# Nanobody mutations against a Peptoniphilus ACT domain-containing protein

Target, the ACT domain-containing protein from Peptoniphilus: MKAVINIVGKDKVGIVHKSTGLLVKYGINIVDINQTIIDGYFNMIMIVDISKMSGSFDDLIHDYGKLEREIEVKIKVMHEDIFNAMHII

Starting nanobody binder, numbered sequentially along the chain: QVQLVESGGGLVQAGGSLRLSCAASGIPFSLVPMAWYRQDPGKQRALVARILLDVLIKYDDSVKGRFTISRDNAKNTVHLQMNSLKPEDTAVYYCNAFDLQYGVNYWGQGTQVTVSS

Predicted complex (target, then binder):
Amino acid sequence: MKAVINIVGKDKVGIVHKSTGLLVKYGINIVDINQTIIDGYFNMIMIVDISKMSGSFDDLIHDYGKLEREIEVKIKVMHEDIFNAMHII
Amino acid sequence: QVQLVESGGGLVQAGGSLRLSCAASGIPFSLVPMAWYRQDPGKQRALVARILLDVLIKYDDSVKGRFTISRDNAKNTVHLQMNSLKPEDTAVYYCNAFDLQYGVNYWGQGTQVTVSS
């Protein structure tokens, strides 16, 4: 059971550390990760394994919402089931 | 400006193979979901295959085991290898990129695949 986390915003120190720190809090392993910086904008995508996470997925979403506001980036968190259901436009 | 350009379509006999390619520009290609959709006349576009980071891959049940989606980040291209083609696979095939942040789809112009019996 996986989730997709996408983070986009002006590049600044600590984005990776703070975003992955939330995963550690819930015992979530990263399955794959990629990032790039284009024109000073940071863009990162993570695929994470939530099968054995502590706490709830809603708690994770809430914490990323707080982080989004704290460091002024845009964060989208998506459960694998929602991602797989996007076969209909 | 996002551009998606499909190629590789054409006419093939049943049991044959085709390889579709889609060249992408104007997007952070390695970081977005890429997909192939098909459209039959008078119907909505339907997902054929989608790929993200080579680890989230989804196929429509009708193509599993026959079609393979892949991508080449060095060339910003996504491919659909279509094997064991059937007349039912005849459709216009569209390349798709999805913007996860805004929920926006980008589409190519489409490439016709025709499978004769």
């Amino acid at each position: 059971m996986k989730a997709v986390i996408n983070i986009v915003g002006k590049d600044k120190v600590g984005i990776v550390h703070k975003s992955t720190g939330l995963l550690v809090k819930y015992g979530i392993n990263i399955v794959d990760i990629n990032q790039t910086i284009i024109d000073g904008y940071f863009n990162m995508i993570m695929i994470v394994d939530i099968s054995k996470m502590s706490g709830s997925f809603d708690d994770l979403i809430h914490d990323y919402g707080k982080l989004e506001r704290e460091i002024e980036v845009k964060i989208k968190v998506m459960h694998e089931d929602i991602f797989n259901a996007m076969h209909i436009i | 400006q996002v551009q998606l350009v499909e190629s590789g379509g054409g006419l093939v006999q049943a049991g044959g193979s085709l390889r579709l390619s889609c060249a992408a520009s104007g997007i952070p290609f390695s970081l977005v979901p890429m997909a192939w959709y098909r459209q039959d006349p008078g119907k909505q576009r339907a997902l054929v295959a989608r790929i993200l980071l080579d680890v989230l891959i989804k196929y429509d049940d009708s193509v599993k085991g026959r079609f393979t989606i892949s991508r080449d980040n060095a060339k910003n291209t996504v491919h659909l290898q279509m094997n064991s083609l059937k007349p039912e696979d005849t459709a216009v095939y569209y390349c798709n990129a999805f913007d996860l942040q805004y929920g926006v789809n980008y589409w190519g112009q489409g490439t016709q695949v025709t499978v004769s019996s």

All structures and binding outcomes here are computed predictions, not measurements.

## CDR1, CDR2 and the target's strands

Binder Leu31 rests against target Asn34, Gln35, Thr36, Asn43 and Ile45, and binder Leu52 against target Val4, Ile45, Ile47 and Phe83. Is Leu31 to Gly with Leu52 to Tyr an upgrade?

Prediction: No, a downgrade, with no reliable bound structure. Glycine removes a side chain and tyrosine brings a hydroxyl to a greasy patch; either could be responsible.

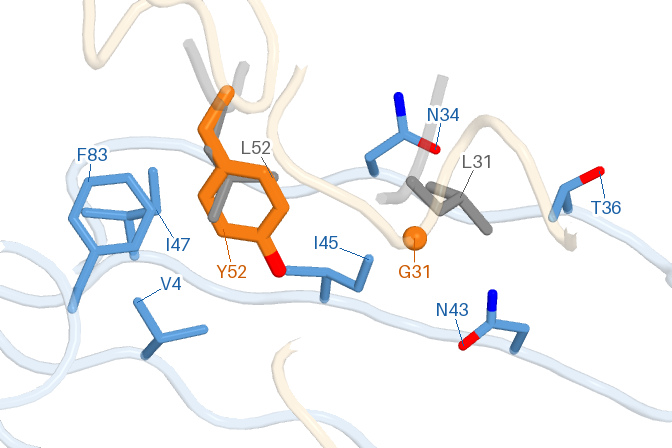
Leu31 to Gly and Leu52 to Tyr near target Asn34, Ile45 and Phe83, with old side chains gray, new ones orange and target residues blue. Throughout, dashed lines are the polar contacts of just the one model drawn; the text follows the consensus of the predictions, so the two can differ.

Binder Asp54 makes no lasting contact with the target. Is the Asp54 to Thr variant a stronger or weaker binder than the parent sequence?

Prediction: Stronger, and it becomes the parent sequence. Thr54 hydrogen-bonds to target Asp32 through both backbone and side chain. A neutral hydroxyl probably suits this acidic neighbor better than another negative charge.

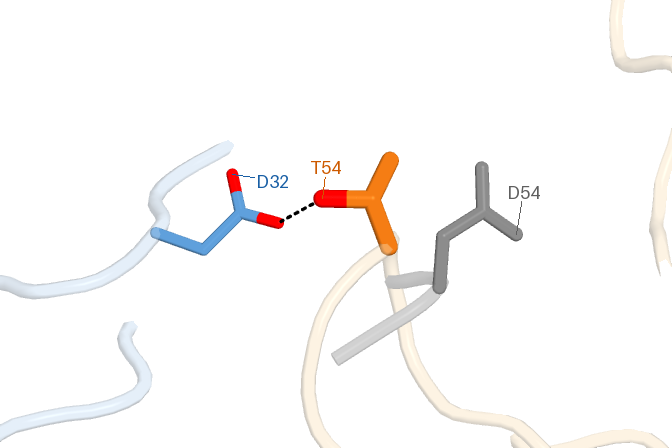
Asp54 to Thr beside target Asp32.

Besides Thr54 at target Asp32, the binder has Val55 against target Val31, Asp32 and Ile47, and Gln101 bonded to target Asn6 and touching Val8. Binder Asn105 has no stable partner. Would a candidate with Thr54 to Asp, Val55 to Ile, Gln101 to Arg and Asn105 to Asp outcompete the parent sequence?

Prediction: No, it would plausibly lose badly. No convincing complex emerges. Restoring Asp54 probably hurts, but the starting binder docked with it, so the other mutations likely contribute.

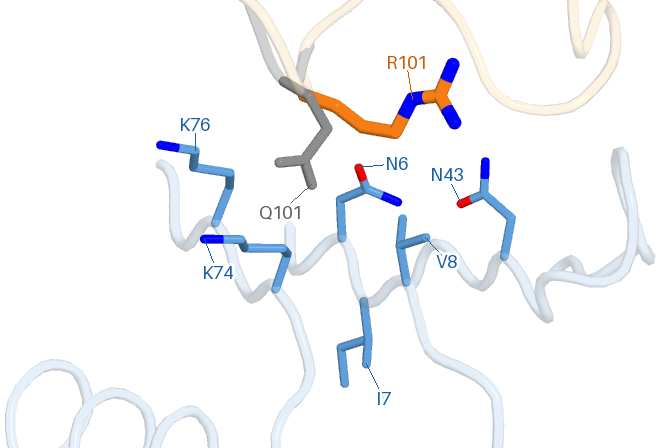
Gln101 to Arg near target Asn6, Val8 and Lys74.

Binder Leu53 lies across target Asp32, Ile33, Ile45 and Ile47. Is binding gained or reduced with Leu53 to Val?

Prediction: Greatly reduced, leaving no trustworthy docking arrangement. Valine is also hydrophobic, but it is shorter and branches next to the backbone, so it probably cannot fill leucine's space.

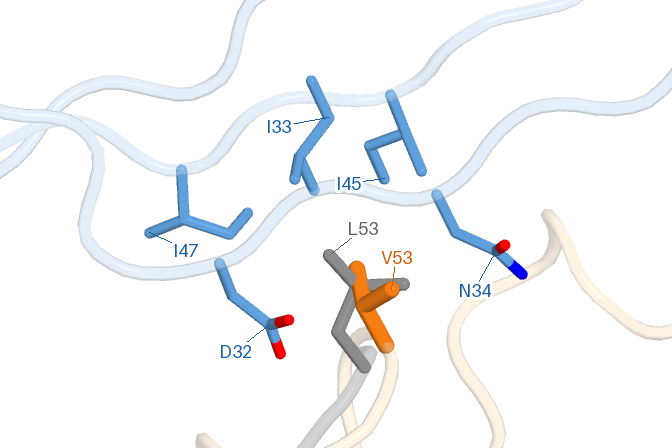
Leu53 to Val near target Asp32, Ile45 and Ile47.

Binder Val55 covers target Val31, Asp32 and Ile47, while binder Lys58 touches target Asn84. Would Val55 to Gly with Lys58 to Arg make the nanobody bind any differently?

Prediction: Yes, far more weakly, and its placement becomes uncertain. Arginine keeps the charge, making the loss of valine's packing the likelier cause, though neither mutation is tested alone.

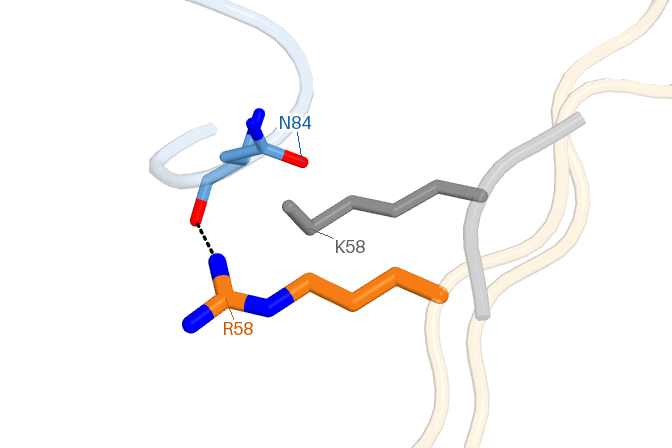
Lys58 to Arg beside target Asn84.

## CDR1 and CDR3 contacts

Binder Ser30 hydrogen-bonds to target Asn34, and binder Tyr102 to target Lys74. Is Ser30 to Lys with Tyr102 to Asn an upgrade?

Prediction: Yes, an upgrade, and both mutations enter the parent sequence. Lys30 lies along target Asn34 and bonds to the Gln35 backbone, while Asn102 finds no regular partner. Lysine's reach may explain the gain, but its effect is not isolated.

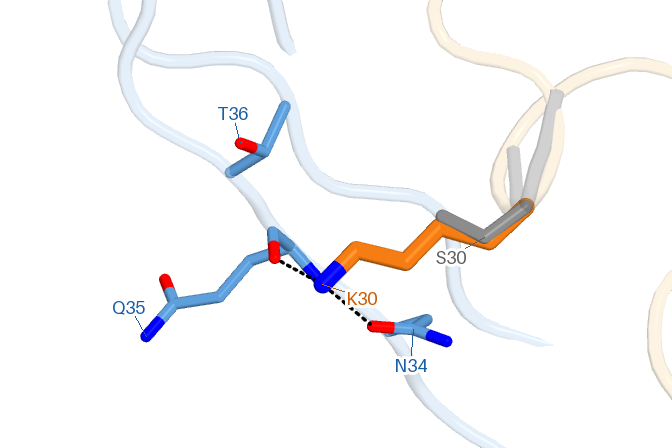
Ser30 to Lys near target Asn34, Gln35 and Thr36.

Binder Pro33 touches target Phe83, and binder Gln101 bonds to target Asn6 and the Lys74 backbone. Binder Asn102 is unengaged, and Asn105 grazes target Ile88 and Ile89. Is a candidate with Pro33 to Ala, Gln101 to Ser, Asn102 to Tyr and Asn105 to Ile stronger or weaker than the parent sequence?

Prediction: Stronger, and all four are carried forward. Ser101 bonds to target Asn6 and Asn43 by its side chain, and to Asn6 and Lys76 by its backbone. Ala33 keeps target Phe83, Tyr102 meets Val8, and Ile105 settles against Ile88 and Ile89. A small polar residue may seat CDR3 more closely, but the credit belongs to the group.

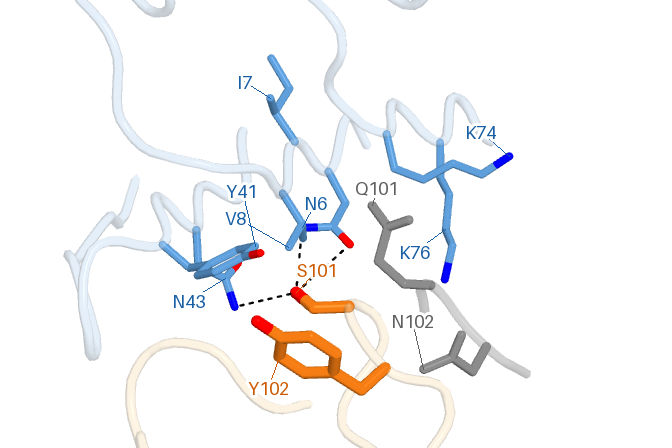
Gln101 to Ser and Asn102 to Tyr near target Asn6, Val8, Asn43 and Lys76.

Binder Leu31 sits between target Asn34, Thr36 and Ile45, and binder Tyr102 leans on target Val8. Would Leu31 to Phe with Tyr102 to Phe outcompete the parent sequence?

Prediction: No, it would plausibly lose. Phe31 keeps leucine's partners, but Phe102 only brushes target Val8, and binder Ser101 loses its bond to target Asn43. The larger ring at 31 may crowd that area, or the tyrosine hydroxyl may matter.

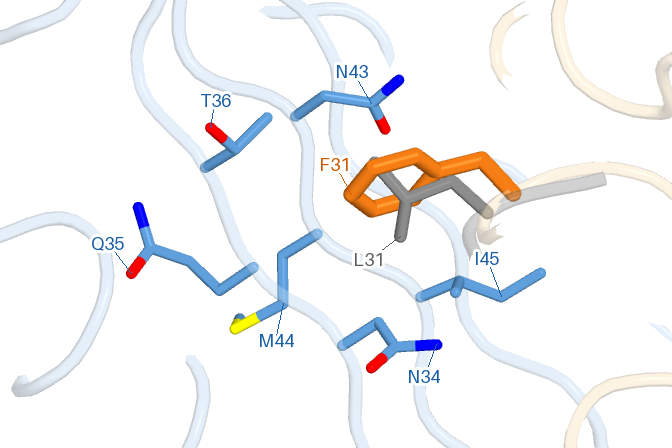
Leu31 to Phe near target Asn34, Thr36, Asn43 and Ile45.

## Around the target's Ile47, Phe83 and tail

Binder Ile57 has no consistent contact with the target. Is binding gained or reduced with Ile57 to Thr?

Prediction: Neither; it is about unchanged, and the parent sequence stays. Thr57 is equally unengaged, which probably explains why its polarity matters little.

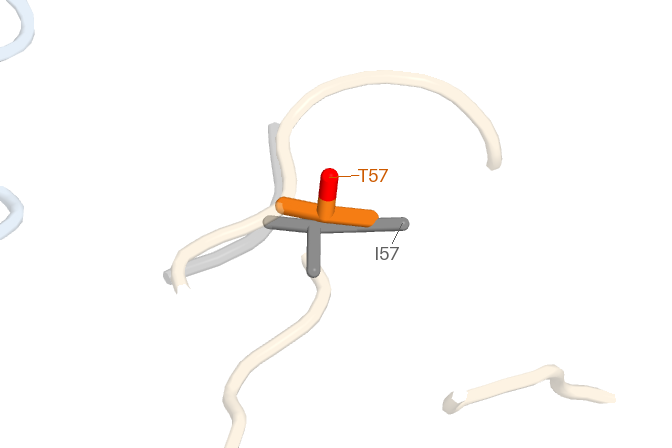
Ile57 to Thr, with no target residue close enough to draw.

Binder Ala33 touches target Phe83, and binder Leu53 spans target Asp32 to Asn34, Ile45 and Ile47. Would Ala33 to Pro with Leu53 to Met alter binding?

Prediction: Yes, it would weaken it. Both residues keep the same partners, but binder Thr54 loses its hydrogen bonds to target Asp32. The longer methionine may nudge its neighbor away, though proline's share is unknown.

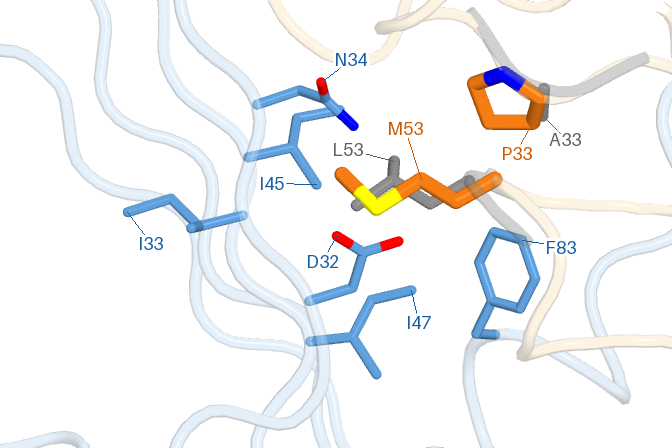
Leu53 to Met and Ala33 to Pro near target Asp32, Ile45, Ile47 and Phe83.

Binder Ile105 contacts Ile88 and Ile89 in the target's tail. Is Ile105 to Thr an upgrade?

Prediction: No, more of a sidegrade, so Ile105 stays. Thr105 keeps target Ile88 and gives up Ile89, suggesting that this last contact adds little.

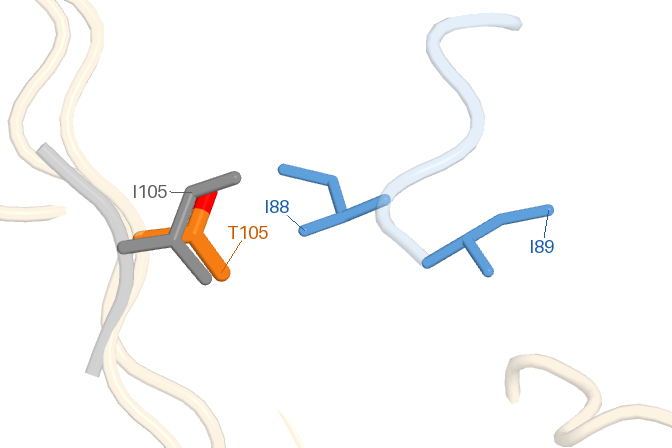
Ile105 to Thr beside target Ile88 and Ile89.

Binder Leu52 nestles among target Val4, Ile45 and Phe83, while binder Tyr102 touches target Val8. Is Leu52 to Ile with Tyr102 to Asn stronger or weaker than the parent sequence?

Prediction: Much weaker. Ile52 keeps target Phe83 but trades Val4 and Ile45 for Ile47, and Asn102 only skims Lys76. An earlier parent sequence accommodated Asn102, so isoleucine's shape is the likelier problem, although the surroundings have since changed.

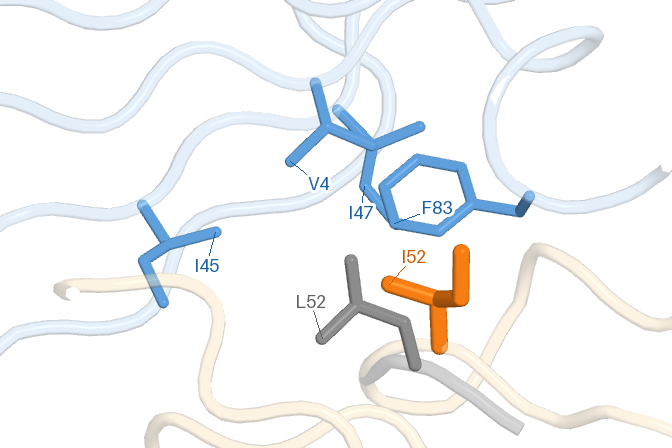
Leu52 to Ile near target Val4, Ile45, Ile47 and Phe83.

Binder Leu53 covers the target's strands around Ile45, and Leu56 touches target Phe83. Binder Tyr102 meets target Val8, and Ile105 the target's tail. Would Leu53 to Ile, Leu56 to Val, Tyr102 to Leu and Ile105 to Phe together outcompete the parent sequence?

Prediction: No, they would plausibly lose by a wide margin. Ile53 keeps its partners and Phe105 meets target Met86 to Ile88, but Val56 loses target Phe83 and Leu102 loses Val8. Hydrophobicity alone seems insufficient without the right reach and shape.

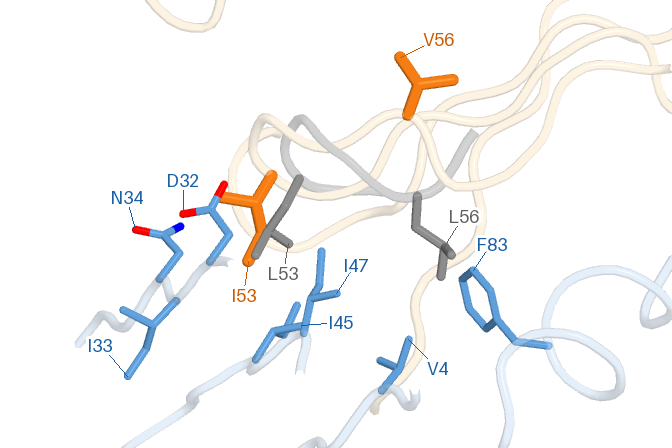
Leu53 to Ile and Leu56 to Val near target Ile45, Ile47 and Phe83.

Binder Arg50 bonds to the backbone of target Phe83 and Met86. Binder Pro28 touches target Ile38, Asn96 grazes target Ile88, and Tyr102 meets target Val8. Is binding gained or reduced with Pro28 to Met, Arg50 to Asn, Asn96 to Asp and Tyr102 to Asp?

Prediction: Sharply reduced. Met28 adds target Thr36 and Asp96 bonds to target His87, but Asp102 disengages. Asn50 bonds to target Asn84 instead of the backbone, and binder Ser101 loses its side-chain bonds. The new contacts probably cannot replace those anchors.

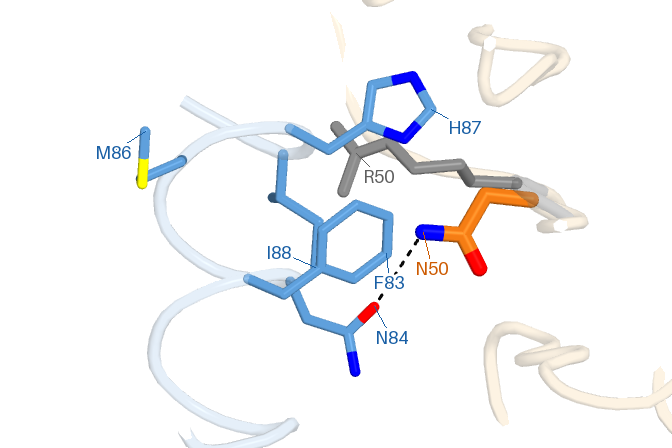
Arg50 to Asn near target Phe83, Asn84, Met86 and His87.

Binder Lys30 engages target Asn34, and Val55 covers target Val31, Asp32 and Ile47. Binder Asn96 skims target Ile88, and Phe98 rests on target Met86 and Ile88. Would Lys30 to Tyr, Val55 to Asn, Asn96 to Met and Phe98 to Met change binding?

Prediction: Yes, it would be far weaker, with the nanobody shifted. Tyr30 reaches target Thr36, both methionines touch target Ile88, and Asn55 leaves the surface. Losing hydrophobic contact at 55 is one possible cause among several.

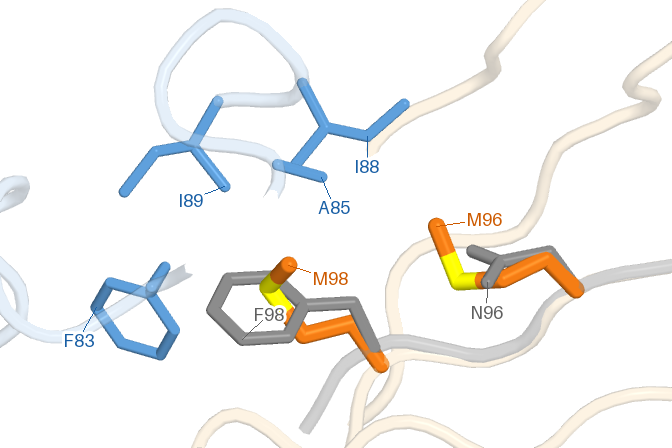
Phe98 to Met and Asn96 to Met near target Phe83, Ile88 and Ile89, with the old binder laid onto the new pose.

## The target's face around Val4 and Asn6

Binder Leu52 occupies the patch formed by target Val4, Ile45 and Phe83. Is Leu52 to Phe an upgrade?

Prediction: No, a sidegrade, and Leu52 remains. Phe52 keeps the same partners, so the patch appears to have room for a ring. Bulk alone therefore probably does not explain the earlier candidate carrying Tyr52 and Gly31.

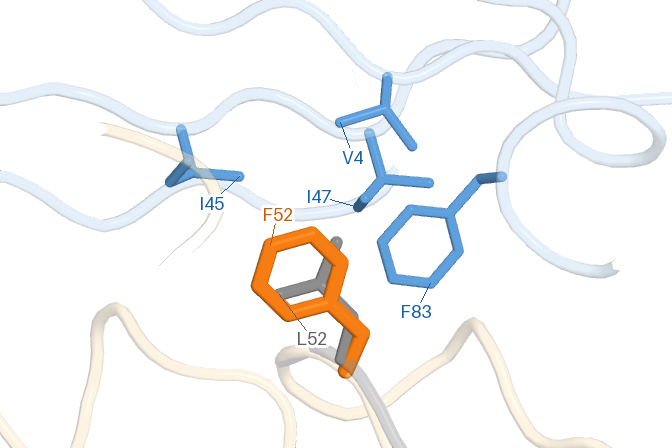
Leu52 to Phe near target Val4, Ile45, Ile47 and Phe83.

Binder Ser101 hydrogen-bonds to target Asn6, Asn43 and Lys76. Is the Ser101 to Leu variant stronger or weaker than the parent sequence?

Prediction: Weaker. Leu101 touches target Asn6, Val8 and Lys74 to Lys76 but makes no hydrogen bonds, and binder Leu100 loses its backbone bond to target Lys76. Polar pairing seems to be worth more here than added packing.

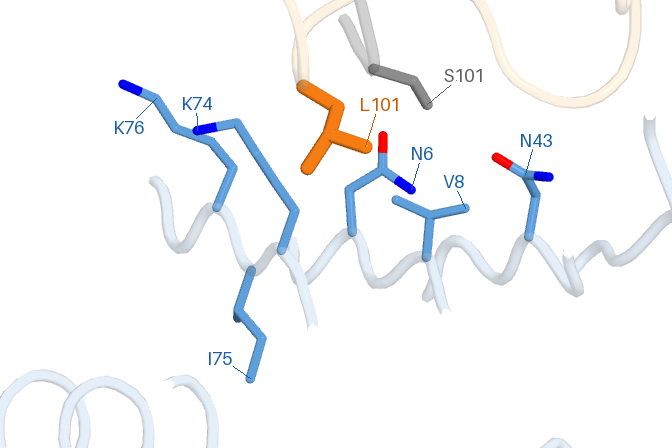
Ser101 to Leu near target Asn6, Val8, Asn43 and Lys76.

Binder Arg50 bonds to the backbone of target Phe83 and Met86. Binder Leu100 touches target Phe83 and bonds to Lys76 through its own backbone. Would Arg50 to Phe with Leu100 to Asn outcompete the parent sequence?

Prediction: No, it would plausibly lose heavily, with no dependable complex. Phenylalanine cannot supply arginine's hydrogen bonds, and asparagine puts a polar group on a greasy surface. Either or both may be responsible.

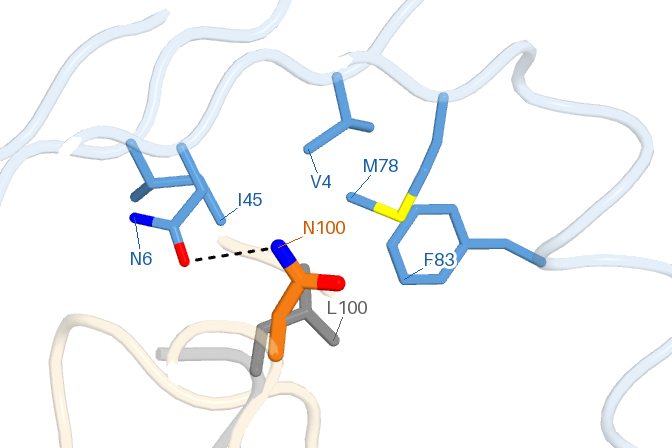
Leu100 to Asn near target Val4, Ile45, Met78 and Phe83.

## What this target wants

The best candidate carries Ser30 to Lys, Pro33 to Ala, Asp54 to Thr, Gln101 to Ser and Asn105 to Ile. It has a confidently modelled interface and is predicted to bind far better than the starting nanobody.

Its sequence: QVQLVESGGGLVQAGGSLRLSCAASGIPFKLVAMAWYRQDPGKQRALVARILLTVLIKYDDSVKGRFTISRDNAKNTVHLQMNSLKPEDTAVYYCNAFDLSYGVIYWGQGTQVTVSS

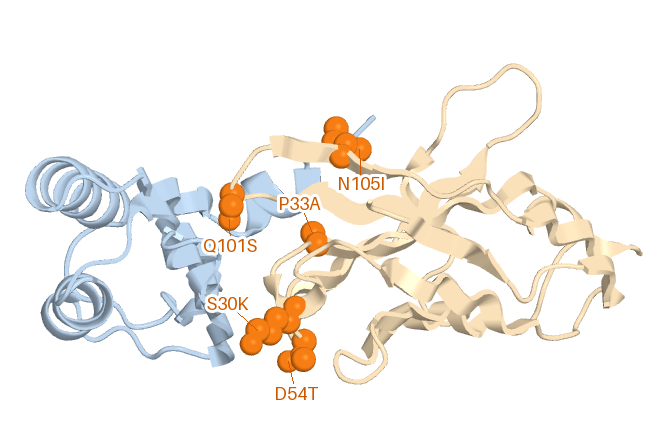
The final complex, with the target pale blue, the binder pale orange and side chains that differ from the start as orange spheres.

The predictions favor well-fitted hydrophobic side chains over target Val4, Ile45, Ile47 and Phe83. Binder position 53 does best with leucine, while 52 accepts leucine or phenylalanine. Keeping binder Leu31, Val55, Leu56 and Leu100 is also favored, although these change only alongside other mutations.

Around that core, the predictions favor hydrogen bonds: binder Thr54 to target Asp32, and binder Ser101 to target Asn6 and Asn43. With less direct evidence, they support binder Arg50 against the backbone of target Phe83 and Met86, Lys30 beside target Asn34, and Tyr102 on target Val8. Binder positions 57 and 105 tolerate threonine without predicted gain.

The clearest things to avoid in the binder, according to the predictions, are valine at 53, an acid at 54 beside target Asp32, and a greasy side chain at 101 in place of serine's hydrogen bonds.